# A minibinder against a Clostridiaceae GNAT family acetyltransferase

An arginine, with its long aliphatic stem and charged tip, projected from a loop at one side of the binding site. Nearby lay helices rich in phenylalanine and glutamate, and several strand residues. The target was a GNAT family acetyltransferase from Clostridiaceae, possibly a single domain of that protein, and the binder was an 80-residue miniprotein. All structures and binding effects described here came from prediction rather than measurement.

Target sequence: MENIEFKKFSEFQRGIMFELLKDAYSFESRYEKTWITQWKEEDDFFYDNLHIADECGFVTTLNDIPIGFICWDPRSMPEYIEVCHNCIATEYKGNKFGKMQLQEAVKRLVNKNVKKLIVTTDERLVPAQKNYESVGFKFVQKRENGWNEEYAGKLMDYEMYCNKENSNS

Starting binder sequence: MSSFFGWANTSYFRRVRAVIHAFFASNPSSEEDLRRMLRYIEDFLRKAAFFQSHGVRYSPFREETLRLLYELREDLRERL

A model of the two together, with the target as the first chain:
């Protein structure tokens, strides 16, 4: 029986986000070349500020093994919350764990009295696109990718309006 | 990077300086362009203040950047 849990960043050591991102993007080495400095800075930010980290994301485990993480930026509430990093380690891709992780995040976020959720991915990350669509995100637009268009393509924006009619705190 | 927008890293503070520099180097005169820049600055400052209210401390470089943005915000508000 597979035991999936969603645990706080404070239950793990500094570096967990950095290592999961390196692994999840290892299929194209140019992702690491473009982003490795930012990935380290983001991991350091969360581990320097665990009270923010634990409010703004979680680590997914399978039988106590960390397999992925997701985080979000709530600073534009009540208008929107932005899903930020959302990754699953390479060994665990293709087994619906990415969808389960995203479903849990969405469940938490729609309960935060926010008008919508937003997320941006790129044209190359087709599995991520499908996962966002599968949980209710709607495609908004493609736009110029000023970062890594040469290997990732254009940016793709998605949004999901939250139905507050059925929500209870 | 799919959605990161400055979780308090130095590269984003450098980027905001570059964006502002490029904007004023284009010699903007339209009210619409000035209002767009004002909204950009206000959004950046609000997000930085959120982290400060949660105990995040900024380096001297980042503090100087914020001070310049507050001054620019006021200058743009006076023009508009």
């Amino acid at each position: 029986m597979e035991n999936i849990e969603f645990k706080k960043f404070s239950e793990f050591q500094r570096g967990i986000m950095f290592e999961l991102l390196k692994d999840a993007y290892s299929f194209e080495s140019r992702y690491e070349k473009t982003w490795i400095t930012q990935w380290k800075e983001e991991d350091d930010f969360f581990y320097d500020n665990l009270h923010i980290a634990d409010e703004c994301g979680f680590v997914t485990t399978l039988n106590d093994i960390p397999i992925g993480f997701i985080c979000w930026d709530p600073r534009s509430m009540p208008e929107y919350i932005e899903v930020c990093h959302n990754c699953i380690a390479t060994e665990y891709k293709g087994n619906k764990f990415g969808k389960m992780q995203l479903q849990e995040a969405v469940k938490r976020l729609v309960n935060k009295n926010v008008k919508k959720l937003i997320v941006t991915t790129d044209e190359r990350l087709v599995p991520a696109q499908k996962n966002y669509e599968s949980v209710g995100f709607k495609f908004v637009q493609k736009r110029e990718n000023g970062w890594n268009e040469e290997y990732a393509g254009k940016l793709m924006d998605y949004e999901m309006y939250c139905n507050k009619e059925n929500s209870n705190s | 990077m799919s959605s990161f927008f400055g979780w308090a890293n130095t590269s984003y503070f450098r980027r905001v300086r570059a964006v502002i520099h490029a904007f004023f180097a284009s010699n903007p005169s339209s009210e619409e362009d000035l209002r767009r820049m004002l909204r950009y600055i206000e959004d950046f400052l609000r997000k930085a203040a959120f982290f400060q209210s949660h105990g995040v401390r900024y380096s001297p470089f980042r503090e100087e950047t914020l001070r310049l943005l507050y001054e620019l915000r006021e200058d743009l508000r006076e023009r508009l």

In the starting model, that arginine, target R75, met R46, K47, F50 and F51 of the binder's helix 3. In helix 1, binder W7 lay against target F45, F46, C56, W72 and D73. Each subsequent design carried one binder mutation and was compared with the incumbent, the best design up to that point.

## Helices 2 and 3 beside target W147 and R75

Upon the R15L mutation in helix 2, the complex was predicted to form about as readily. The arginine had rested on target W147, whereas leucine found no lasting partner, and binder M1 gained contact with target H85. The W147 contact appeared dispensable, and the starting design remained the incumbent.

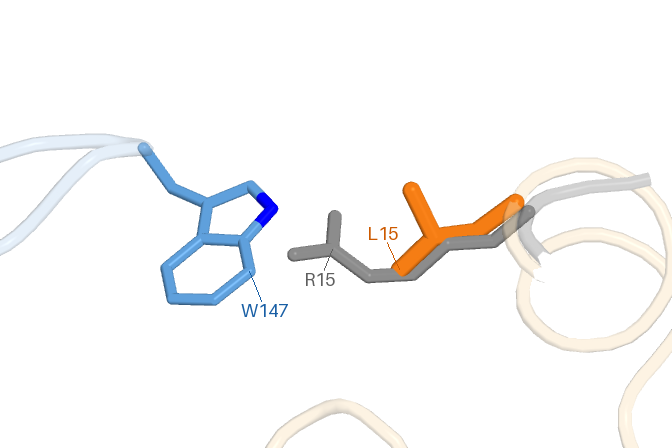
R15L beside target W147, with the old side chain in gray, the new one in orange and the target in blue. In every panel, a dashed line is a polar contact in that particular model; some don't hold up in repeat predictions, and the text doesn't count them.

With R46D installed in helix 3, the model indicated an equivalent binder, and the mutation was not retained. The short aspartate lost arginine's hydrogen bond to the backbone of target R75. The pose shifted, separating binder W7 from target F45 and binder N9 from target E41. Meanwhile, binder F4 reached target F46 and C56, and the backbone of binder S3 bonded to R75, which may have compensated.

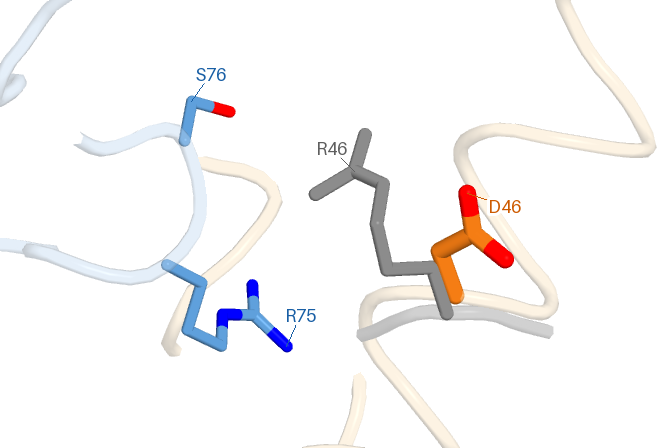
R46D with target R75 and S76.

The computed reading of K47Q, also in helix 3, was a probable loss of affinity. Lysine had lain along target R75 and hydrogen-bonded to it through its own backbone. With glutamine, the binder could not be placed reliably, so no particular contact could be blamed. Lysine was kept.

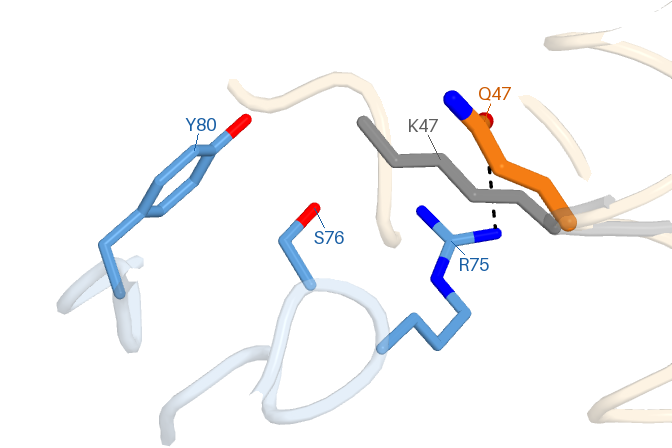
K47Q with target R75, S76 and Y80.

The F50W variant was predicted to bind far better and became the incumbent. In helix 3, phenylalanine had touched only target R75, whereas tryptophan also reached I52 and P74. Its broader ring plausibly bridged the nonpolar surface between the target's helix and loop. The pose also moved, bringing binder F4 onto target F46, C56 and R75, while binder W7 left target F45 and binder K47 lost its backbone hydrogen bond. Some of the gain may have come from this rearrangement.

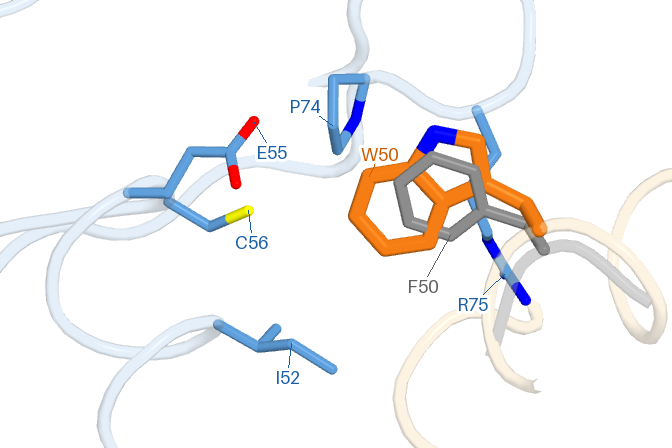
F50W with target I52, E55, C56, P74 and R75.

## Helix 2, helix 3 and the loop that follows

Upon the S11R mutation in helix 2, the modelled complex formed far less readily, and the design was discarded. Serine had made no stable contact, and arginine only grazed target Q38 and W147. The binder moved, so that its S2 met target N86 and T121 while its F4 left target F46, C56 and D73. In this pose, aromatic packing seemed to have been given up for a poor substitute.

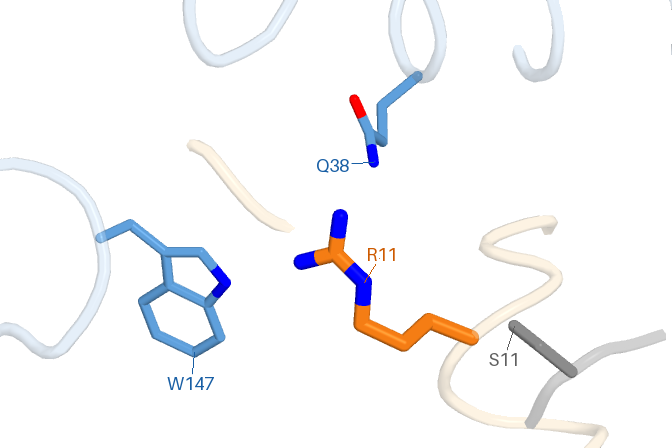
S11R with target Q38 and W147, the old binder laid onto the new pose.

With K47Y installed, the binder was expected to be inferior, and the incumbent stood. Tyrosine lay against target R75 as lysine had, and the backbone hydrogen bond returned. However, binder W50 lost contact with target I52, a loss that may have outweighed the restored bond.

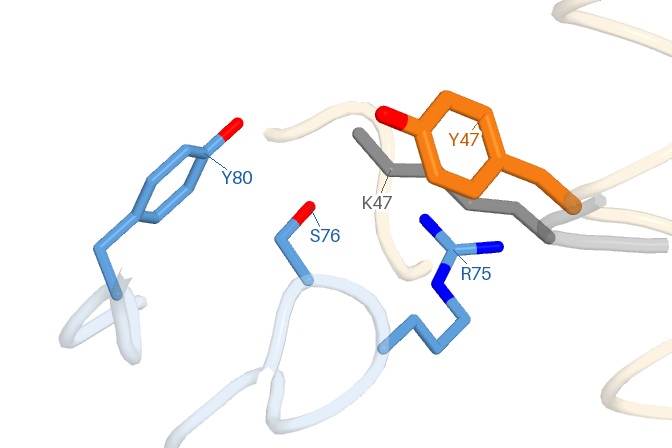
K47Y with target R75, S76 and Y80.

For V56Y, in the loop after helix 3, the prediction pointed to a large loss of affinity. Valine had rested against target F45, and the tyrosine design yielded no dependable pose. A bulky ring may not have fitted where the compact valine sat, although no clash could be established. Valine was retained.

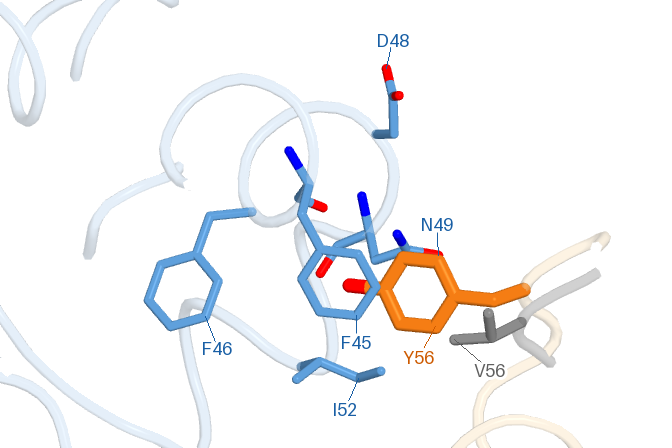
V56Y laid onto the earlier design's pose, with target F45, F46, D48, N49 and I52.

## The aromatic face and its margin

The F4D variant, altered in helix 1, showed neither gain nor loss in predicted binding and was not adopted. Phenylalanine had nestled among target F46, C56, W72, D73, R75 and C84, none of which aspartate engaged. In the shifted pose, binder F5 left target M17 and F46, and binder N9 lost its bond to target E41. However, binder W7 settled on target E42 and F45, and the backbone of binder G6 bonded to target R75. An alternative seating of helix 1 may therefore have absorbed the loss.

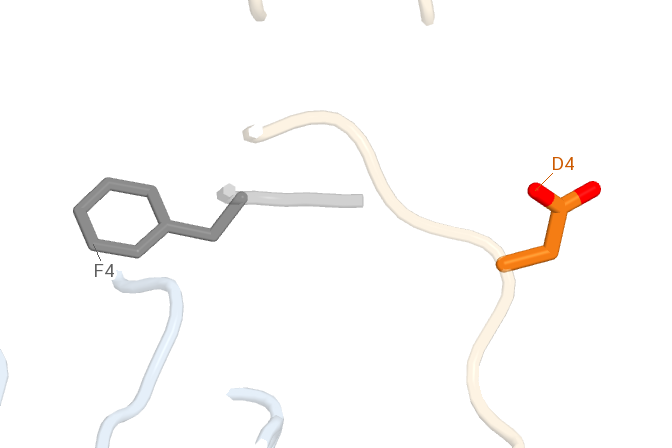
F4D, with the old binder laid onto the new pose and no target residue close enough to be drawn.

Upon the F51L mutation in helix 3, the complex was computed to form as readily, leaving the incumbent in place. Leucine preserved phenylalanine's contacts with target F45 and R75 but not I52, and binder K47 regained its backbone bond to R75. Nonpolar bulk seemed sufficient here, even without a ring.

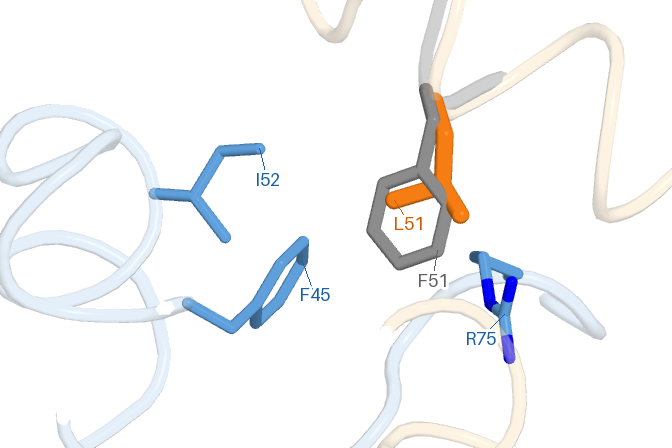
F51L with target F45, I52 and R75.

With R15V installed, the prediction was for an equivalent binder, and arginine stayed. It had only brushed target W147 in the incumbent, and valine made no persistent contact. As with leucine, there was apparently little to lose.

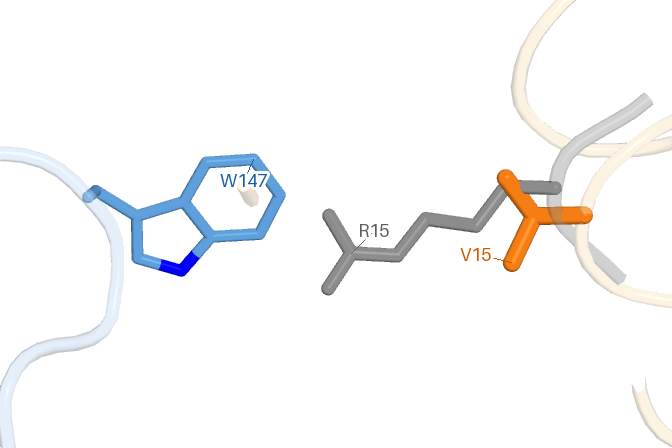
R15V with target W147.

## Helix 3 along target R75 and H51

The likely effect of K47E, according to the model, was a loss of affinity, and it was rejected. Glutamate kept lysine's contact with target R75 and added a salt bridge to it, while binder S3 also gained a hydrogen bond to R75. Binder R46, however, lost its bond to the R75 backbone. Because that bond had seemed expendable in R46D, the contacts did not fully explain the result. Pairing opposite charges was evidently not enough.

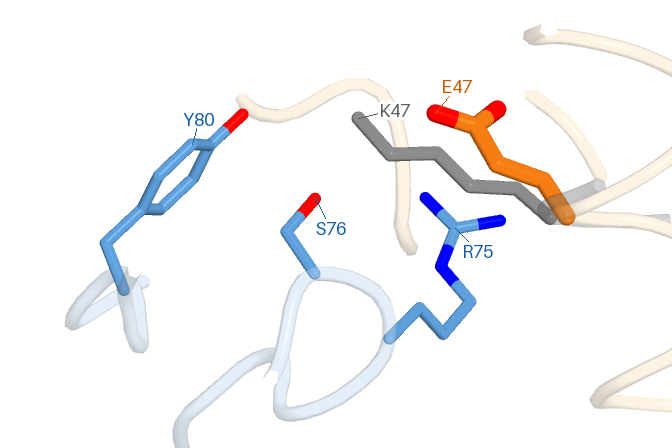
K47E with target R75, S76 and Y80.

The R46Y variant brought no predicted gain or loss and was set aside. Tyrosine replaced the hydrogen bond to the target R75 backbone with glancing contacts to R75, S76 and M77, and binder K47 formed a hydrogen bond to target Y80. Together with R46D, this suggested a tolerant position.

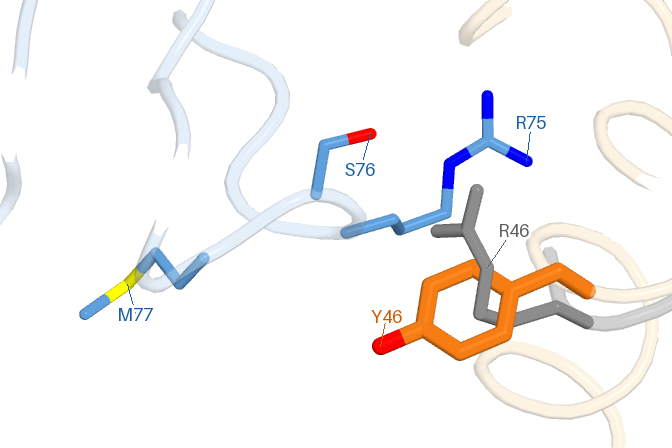
R46Y with target R75, S76 and M77.

Upon the H54Y mutation in helix 3, the complex was predicted to form far less readily, so histidine was kept. It had lain against target I52, with its backbone hydrogen-bonded to target H51. The tyrosine design could not be positioned with confidence. Since tyrosine offers the same backbone, its larger side chain was the likelier cause.

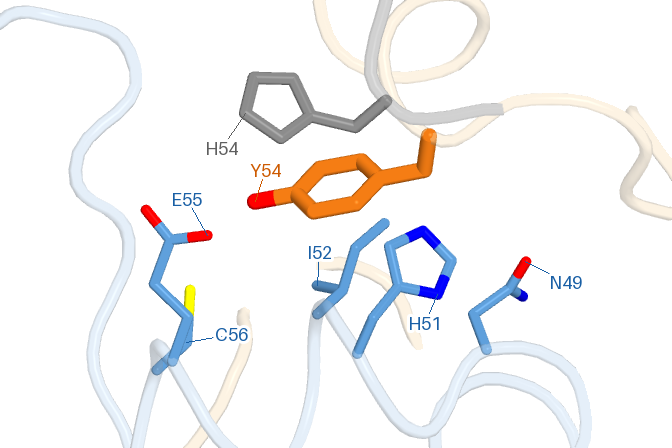
H54Y laid onto the earlier design's pose, with target N49, H51, I52, E55 and C56.

## Helices 1 and 2 between target R75 and E41

With W7Y installed in helix 1, the binder was predicted to be superior, and it became the incumbent, carrying F50W with it. In the previous incumbent, tryptophan had merely skimmed target R75, whereas tyrosine lay properly against it. Aromatic rings associate well with arginine, and the smaller ring may have fitted the available space more closely.

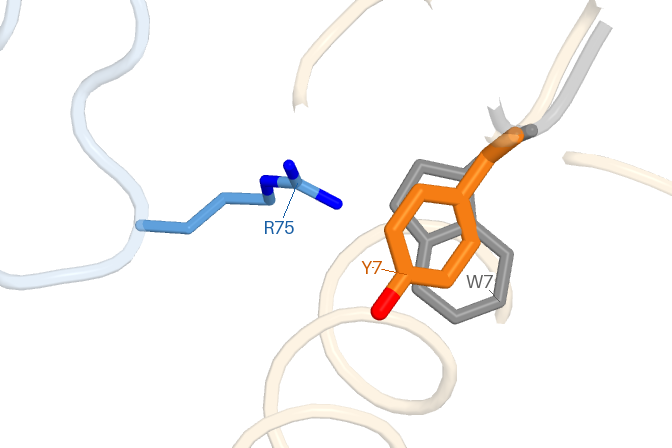
W7Y with target R75.

Applied to this incumbent, S11R was computed to give a probable gain in affinity, and it was carried forward. Serine had scarcely touched target Q38, while arginine formed a salt bridge with target E41. Binder R46 lost a hydrogen bond to target S76. The same mutation had fared far worse before W7Y, when the binder moved and no such bridge formed. Its value thus appeared to depend on a background that let the arginine reach the glutamate.

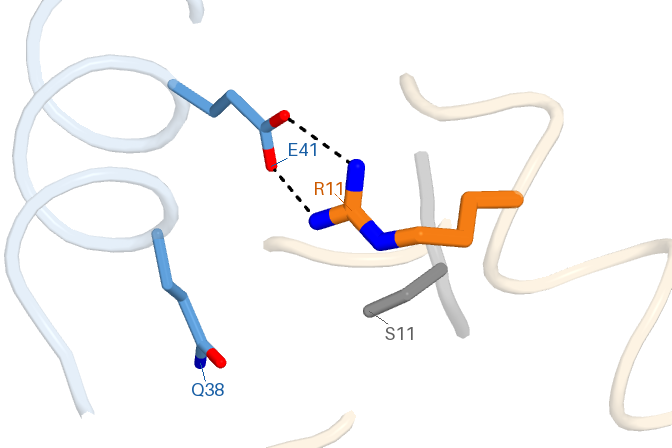
S11R with target Q38 and E41.

The N9S variant, altered in the loop between helices 1 and 2, was predicted to bind worse and was dropped. Asparagine had hydrogen-bonded to target E41, whereas the shorter serine bonded to target Q38. Binder R15 gained contact with target W147. The charged glutamate was probably the more valuable partner.

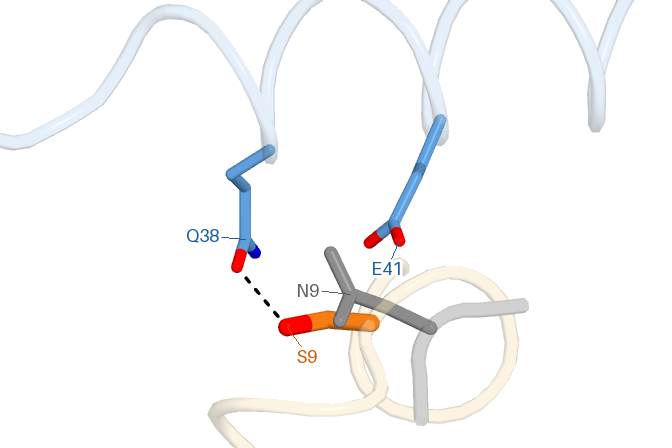
N9S with target Q38 and E41, the old binder laid onto the new pose.

## The periphery of the interface

Upon the D75E mutation in the binder's helix 4, the modelled complex formed less readily, and aspartate was retained. Neither side chain made lasting contact with the target. Binder M1 gained contact with target W147 and the backbone of binder S3 bonded to target R75, but binder R11 lost its salt bridge to target E41. That loss could account for the decline, although how the mutation caused it was unclear.

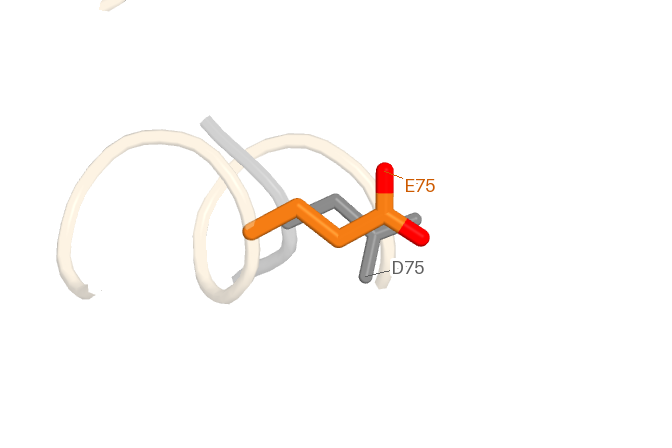
Binder mutation D75E, with no target residue close enough to be drawn.

With R15K installed, the binder was expected to be inferior, and the incumbent was unchanged. Lysine kept the positive charge but lost arginine's faint contact with target W147. Leucine and valine had shed that contact without penalty in earlier backgrounds, so the contacts did not explain this result.

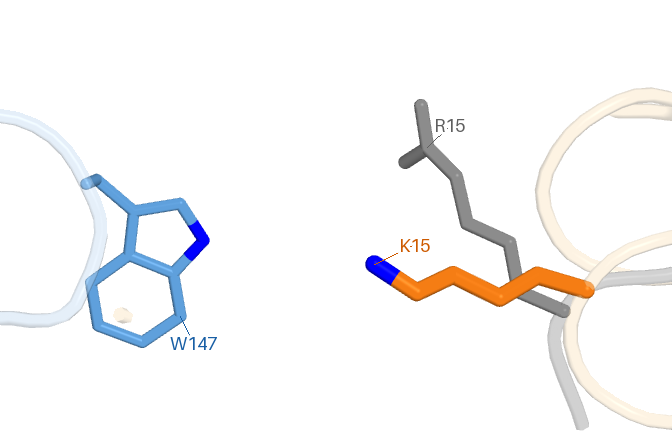
R15K with target W147.

## What the target wants from a binder

The best design combined F50W, W7Y and S11R. It had a confidently modelled interface and was predicted to bind far better than the starting design.

Final binder sequence: MSSFFGYANTRYFRRVRAVIHAFFASNPSSEEDLRRMLRYIEDFLRKAAWFQSHGVRYSPFREETLRLLYELREDLRERL

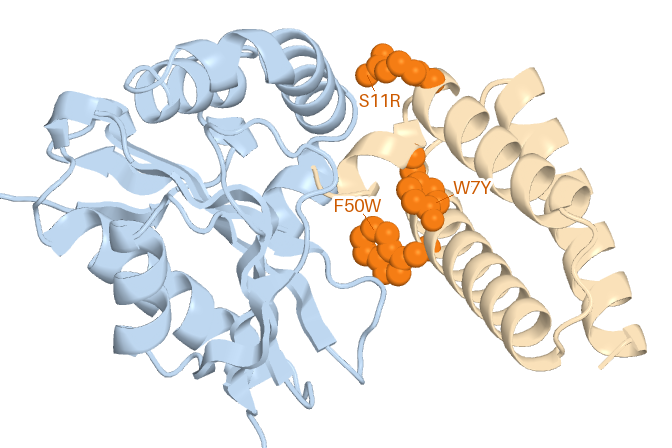
The whole final complex, with the target in pale blue, the binder in pale orange and the side chains that differ from the start as orange spheres.

The predictions favored surrounding target R75 with aromatic side chains. Tryptophan at binder position 50, which also reached target I52 and P74, gave the largest improvement, and tyrosine at position 7 added to it. Binder F51 linked R75 to target F45 and I52, although leucine served about as well. Binder F4 and F5 both met target F46, with F5 extending to target M17, E42, F45, C71 and H85. F5 was never mutated, and F4 could be replaced, with a change of pose, so their many contacts did not establish that they were essential.

At the polar edge, the predictions favored engaging target E41 through asparagine at binder position 9 and arginine at position 11, the latter only once Y7 was present. Binder position 46 was permissive, and position 15 accepted leucine or valine, though lysine fared worse in a later background.

The models most strongly disfavored tyrosine in place of binder H54 or V56, where the smaller original residues were preferred. They also favored keeping the remote binder D75, and keeping binder K47 over glutamine, tyrosine or glutamate, even though glutamate paired with the target's arginine.